# A nanobody on the strands of a Tannerella FAD-binding domain protein

The surface this nanobody covers is built mostly from beta strands, with a hydrophobic stretch rich in valine, alanine and isoleucine lying beside a cluster of charged side chains. It belongs to an FAD-binding FR-type domain-containing protein from Tannerella.

Target sequence: MKEIRLNQVREREWISESFAPEKAAITLRVEFEAQTPGNSLVVERSITGTDWVVAAIVAGYGSDARTQEFGVDGITRGQQLRLVAGAPAKGMYIE

Starting nanobody: QVQLVESGGGSVQAGGSLRLSCAASGQISSLLLVGWFRQAPGKEREGVAALLRPIGRIYYADSVKGRFTVSLDNAKNTVYLQMNSLKPEDTALYYCAAIEQRGGVINVATAKYYWGQGTQVTVSA

Co-folded model of the target and the binder:
Amino acid sequence: MKEIRLNQVREREWISESFAPEKAAITLRVEFEAQTPGNSLVVERSITGTDWVVAAIVAGYGSDARTQEFGVDGITRGQQLRLVAGAPAKGMYIE
Amino acid sequence: QVQLVESGGGSVQAGGSLRLSCAASGQISSLLLVGWFRQAPGKEREGVAALLRPIGRIYYADSVKGRFTVSLDNAKNTVYLQMNSLKPEDTALYYCAAIEQRGGVINVATAKYYWGQGTQVTVSA
């Protein structure tokens, strides 16, 4: 089990440090600090570490949703992932 | 069902500018991701730029960073692609595409995209 901390980089943007899973798939759990209408988070991936693309989007939970668990697959060796959220959140993953 | 209509294509000399528009038939607020793709003759379609509406995050292909800008006009239900400093290599059929917002987790690689008909951009040397 590995923890993913998100750091605030702008008023409405939290970004984690990148991480590089060893397996082609992970289970990712994300938790928002508070119930906020329109909570959203994206999983970004990059081979270069500087050019990021969207891999998955956590979207559209109502006011009660704070936690989501989901799979991210298709991870190639050396690929980096990171989390980007519109509100304070934390994550964790297992391989 | 979402319908997308592109406009604003045309011919321009290198260094020129064009602004493409993508008008949505439904509310733009029902779209999770709205993006621009292009396909040049004999090449595969490639992503150009995308707007992730809920967070407001915008993604650009390396070849267009600093030259192209995506914007959204909610009142007109329209996404724009401002293309500056155009090069002959930008010549392509440009498509607007979108993913409809729904609850849960959406994998961008396997999601269902709605596509516009395309608008031609031609940049002469």

All structures and binding effects described here are computed, not measured. Residues are numbered sequentially along each chain, without an antibody numbering scheme. Mutations are always in the binder, and each variant is built from and compared with the incumbent, the best design so far.

## Where the CDR loops meet the target

What does L33->I/R57->M do to the starting design? It is predicted to impair binding severely. In CDR1, L33 only grazes target I57. In CDR2, R57 forms salt bridges with target E13 and E44 and rests on V84, despite the like charge of target R82 nearby. The variant has no reliable docking position. Methionine cannot form salt bridges, a plausible cause, though the two mutations are not separated.

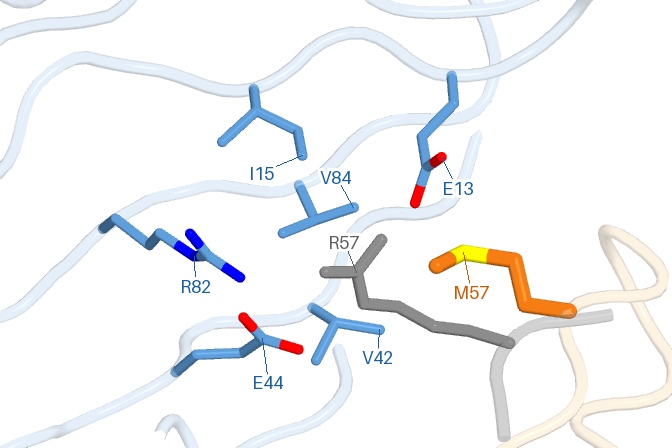
R57->M near target E13, E44, R82 and V84, with the old side chain gray, the new one orange and target residues blue. Only one of the repeated predictions is pictured each time, with dashes for its possible hydrogen bonds; the text goes by what most predictions agree on, which may be fewer bonds.

How does Y59->E/G104->Y fare? This pair is predicted to be damaging. In CDR2, Y59 hydrogen-bonds to target E44 and packs against it and V54, while G104 in CDR3 makes a backbone hydrogen bond with target A59. The variant cannot be placed with confidence. A glutamate beside target E44 may be repelled, but the added tyrosine could also contribute.

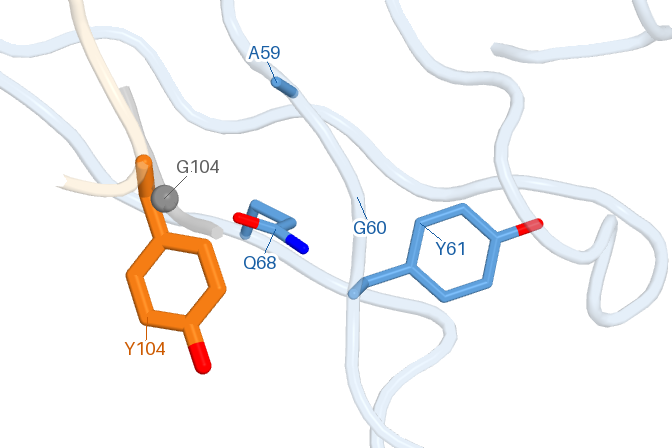
G104->Y beside target A59, G60, Y61 and Q68.

What happens with G104->L/N107->H, both in CDR3? The variant is predicted to improve binding and becomes the incumbent. L104 keeps the backbone bond to target A59 and adds packing on Y61 and Q68, which glycine has no side chain to provide. N107 skims target A55, whereas H107 also brushes A56, F70 and G71. Binder Q101 now rests on target A59 too. Broader coverage probably helps, although neither mutation can take the credit alone.

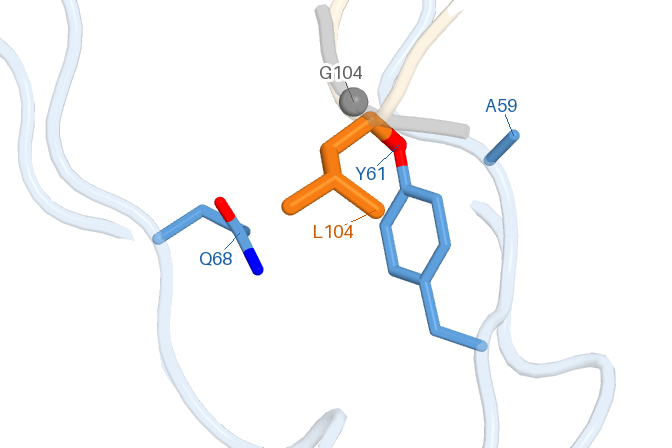
G104->L with target A59, Y61 and Q68.

## Binder position 57 and the CDR3 contact

What follows from R57->E/V105->M? The pair is predicted to be very damaging. It puts a negative charge where arginine pairs with target E13 and E44, and lengthens the CDR3 side chain that packs on target F70. No dependable complex emerges. Charge repulsion is a likely reason, with the methionine's share unknown.

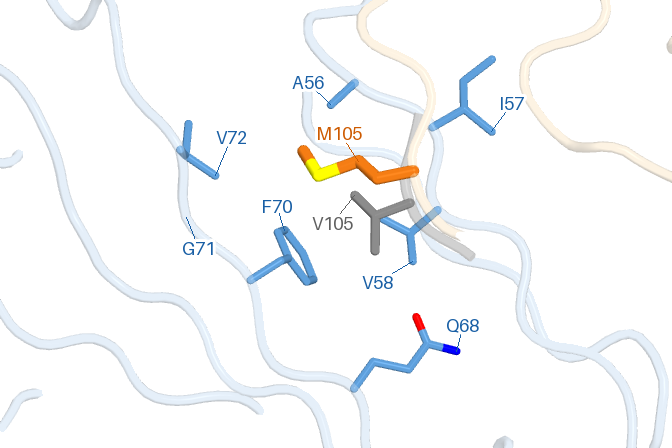
V105->M near target V58, Q68 and F70.

How does R57->L/G103->R compare with the incumbent? It is predicted to impair binding greatly. Leucine has no charge to offer target E13 and E44, and the new arginine sits in CDR3, where G103 hardly reaches target A59. The binding arrangement becomes uncertain, so an arginine there does not appear to replace the one lost from CDR2.

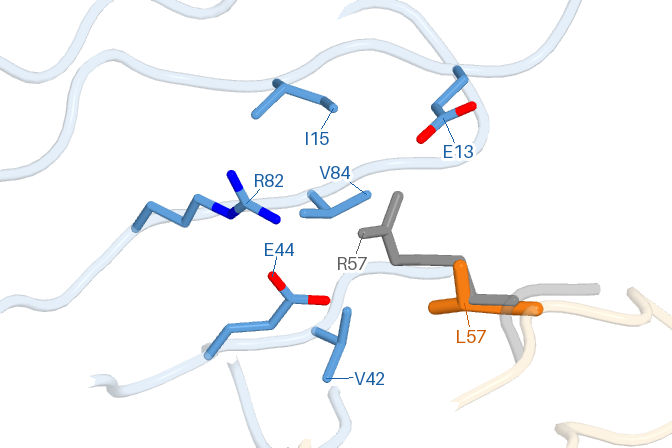
R57->L, laid onto the earlier design's pose, with target E13, E44 and V84.

What is the effect of L104->F alone? It is predicted to be tolerated, with no real gain, so leucine stays. The backbone bond to target A59 survives, while packing shifts from target Y61 and Q68 to G60. This position seems able to accept different hydrophobic shapes.

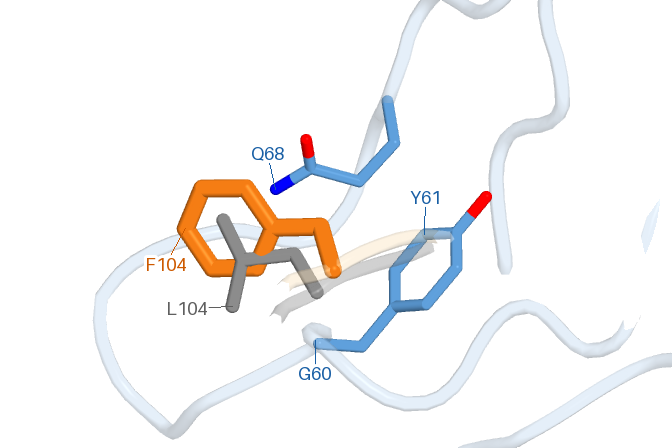
L104->F beside target G60, Y61 and Q68.

And R57->W/V105->N? This variant is predicted to be highly damaging. A bulky neutral ring replaces the arginine that pairs with target E13 and E44, and a polar amide replaces the valine on target F70. With no trustworthy model of the complex, the lost charge and the lost hydrophobic surface both remain possible causes.

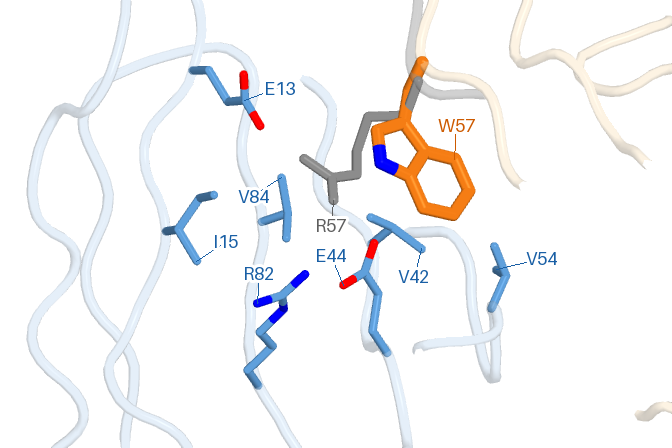
R57->W, laid onto the earlier design's pose, with target E13, E44, V54 and V84.

## The CDR2 face

What does L52->M change? Very little: it is predicted to be tolerated and is not carried forward. Methionine packs on target V42 and I57 just as leucine does, consistent with one flexible hydrophobic side chain standing in for another.

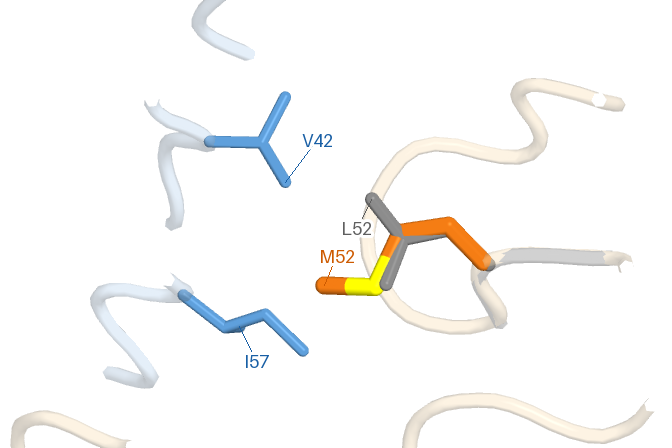
L52->M against target V42 and I57.

Where does R57->N/G103->Y leave the design? It is predicted to impair binding by a wide margin. The shorter, neutral N57 only skims target E13, V42, E44 and V84, and the salt bridges are gone. Y103 makes no more than glycine's glancing contact with target A59. Binder P54 gains packing on target S40, apparently too little to compensate.

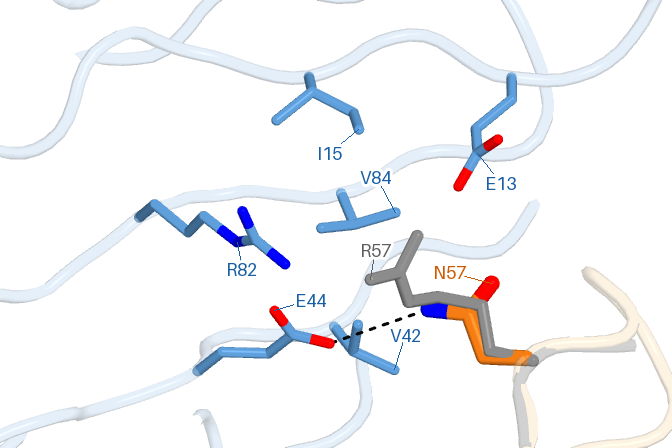
R57->N near target E13, V42, E44 and V84.

What about R57->S by itself? It is predicted to be damaging. Serine scarcely reaches target E13, losing the salt bridges and the packing on V84, although binder P54 again settles on target S40. This isolates a cost of replacing the arginine. The paired variants at this position fare worse still, so their other mutations or the choice of replacement probably matter too.

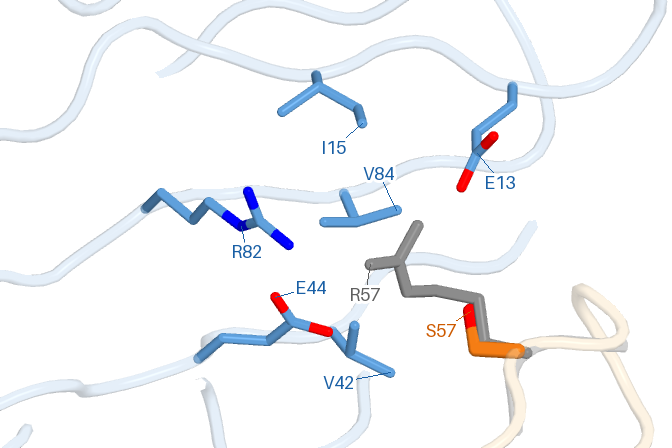
R57->S near target E13, E44 and V84.

How does L52->V turn out? It is predicted to be advantageous, and the variant becomes the incumbent. Valine keeps the contact with target I57 but trades V42 for V54. Since leucine and methionine perform alike, the shorter, beta-branched side chain may let CDR2 sit more snugly on this hydrophobic patch.

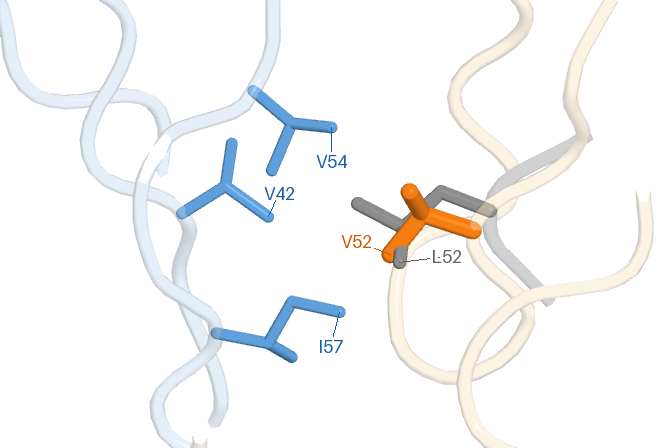
L52->V among target V42, V54 and I57.

What comes of R57->I/I106->W? The pair is predicted to impair binding sharply. Isoleucine cannot reproduce the salt bridges to target E13 and E44, and tryptophan adds bulk where CDR3 makes a backbone hydrogen bond with target I57. The variant finds no convincing placement, and either mutation could contribute.

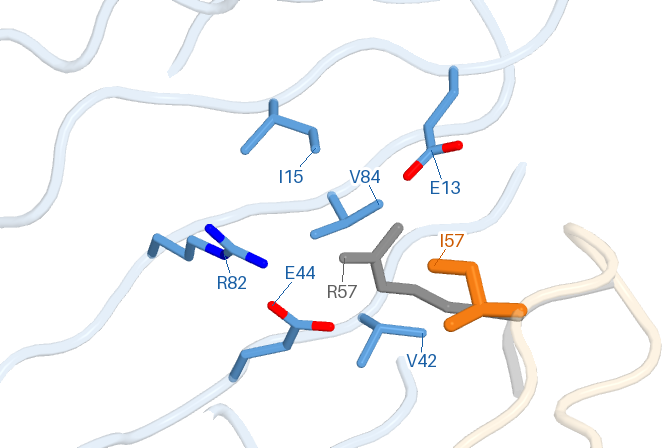
R57->I near target E13, E44, R82 and V84.

## CDR3 along the target strand

What does V105->Y bring? It is predicted to be damaging. Valine packs on target F70, while tyrosine keeps that contact, extends to A56 and V58, and hydrogen-bonds to the backbone of G71. These gains do not explain the result, and they show that more contacts need not mean a better design.

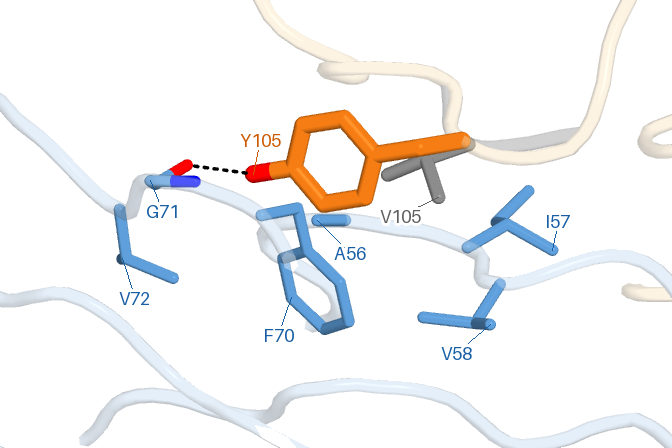
V105->Y with target A56, V58, F70 and G71.

Does A109->G make a difference? It is predicted to be tolerated, leaving the incumbent in place. Both residues only brush target A55, so the alanine's methyl group seems to add little.

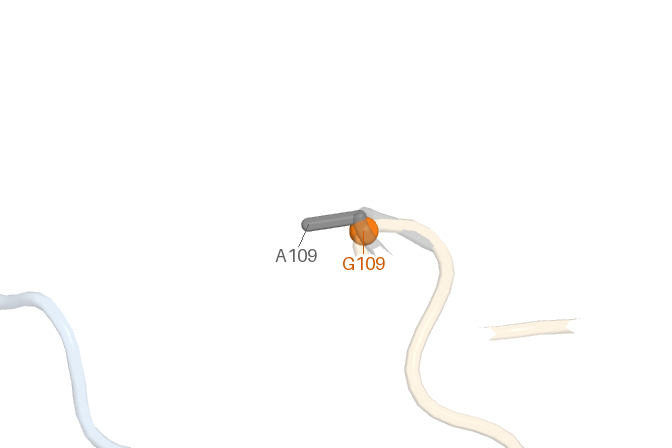
A109->G, with no target residue close enough to be drawn.

How does L104->I/I106->V perform? It is predicted to improve binding and takes over as the incumbent. Position 104 still packs on target Q68 and bonds to the backbone of A59, and position 106 retains its backbone bond with target I57. The unchanged contacts leave the gain unexplained. Beta-branched residues favor an extended backbone, so the pair may fit better along the target strand.

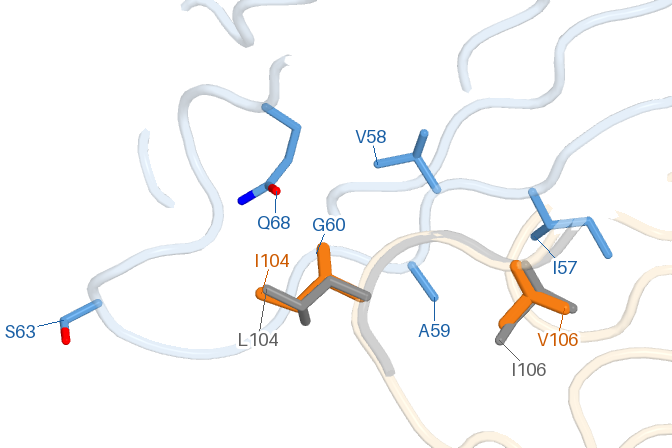
L104->I/I106->V along target I57, V58, A59 and Q68.

What is the result of V106->L? It is predicted to impair binding. The backbone bond with target I57 persists, so the contacts offer no clear cause. Leucine is larger than valine and lacks its beta branch, and either difference might disturb the fit.

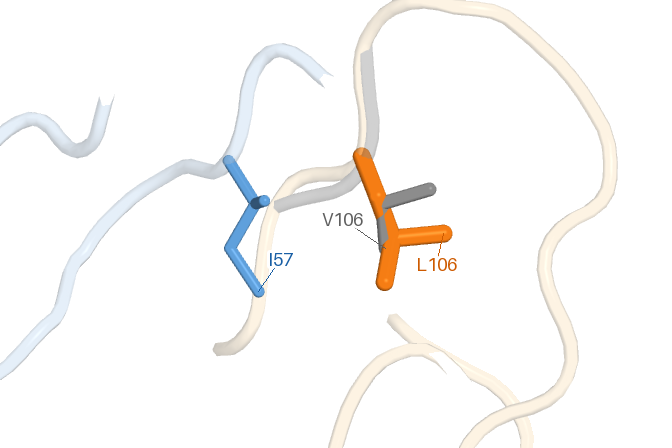
V106->L beside target I57.

## Around the central contact

How does I99->L/T110->G affect the design? It is predicted to be damaging. Neither original CDR3 residue touches the target consistently. L99 just reaches target I57, and G110 still has no lasting contact. Any cause is probably indirect, such as altered loop shape or added flexibility.

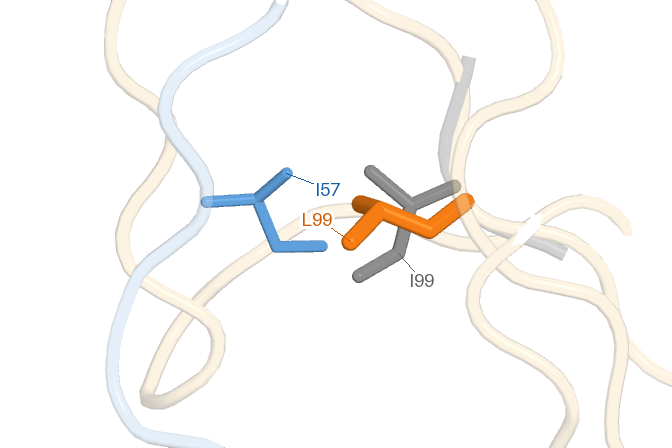
I99->L near target I57.

What happens with I55->M/V106->I? This pair is predicted to impair binding. In CDR2, I55 packs on target V42, V84, A85 and G86, and methionine exchanges G86 for L41. I106 keeps the backbone bond with target I57, and binder V105 gains packing on target V58. The loss may come from the shifted CDR2 packing, from undoing the valine at 106, or from both.

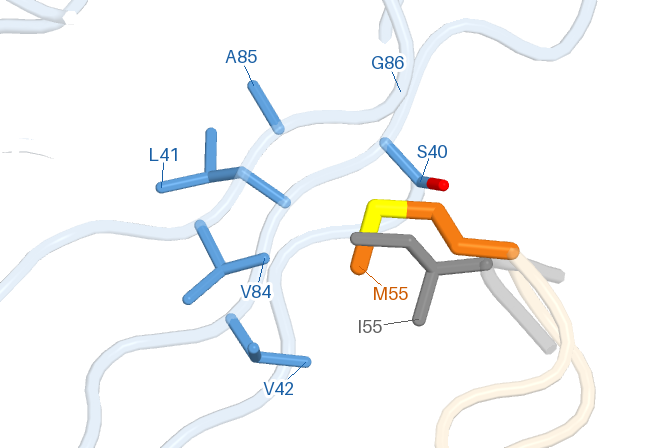
I55->M among target L41, V42, V84, A85 and G86.

## The resulting interface

The best design overall differs from the start by L52->V/G104->I/I106->V/N107->H. It is predicted to improve binding greatly over the starting nanobody, and its interface is modelled with confidence.

Final nanobody: QVQLVESGGGSVQAGGSLRLSCAASGQISSLLLVGWFRQAPGKEREGVAALVRPIGRIYYADSVKGRFTVSLDNAKNTVYLQMNSLKPEDTALYYCAAIEQRGIVVHVATAKYYWGQGTQVTVSA

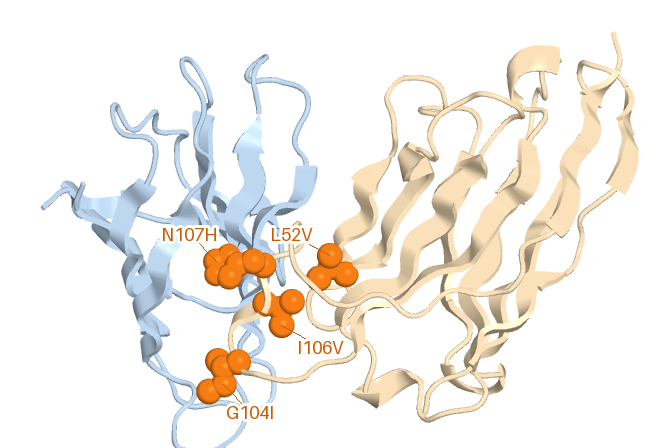
The whole final complex, with the target pale blue, the binder pale orange and side chains that differ from the start as orange spheres.

## What this target wants from a binder

The predictions favor arginine at binder position 57, reaching target E13 and E44. Every variant that replaces it falls behind. Beside it, binder Y59 hydrogen-bonds to target E44 and packs along W52, V53 and V54, while binder K65 forms a salt bridge with target D51.

On the hydrophobic surface, they favor compact, branched side chains. Binder V52 lies on target V54 and I57, with binder L32 and L33 also covering target I57, and binder I55 rests on target V42 and V84 through G86.

In CDR3, the favored arrangement has binder I104, V106 and V108 making backbone hydrogen bonds with target A59, I57 and A55 respectively, and binder V105 packing on target Q68 and F70. Position 104 accepts several hydrophobic side chains, and 109 accepts alanine or glycine. H107 is retained, though its own contribution is never isolated.

The predictions argue against removing the charge at binder position 57 and, less directly, against placing an acid near target E44. They also disfavor tyrosine at 105 and leucine at 106, and suggest caution with CDR3 residues that make little contact but may support the loop.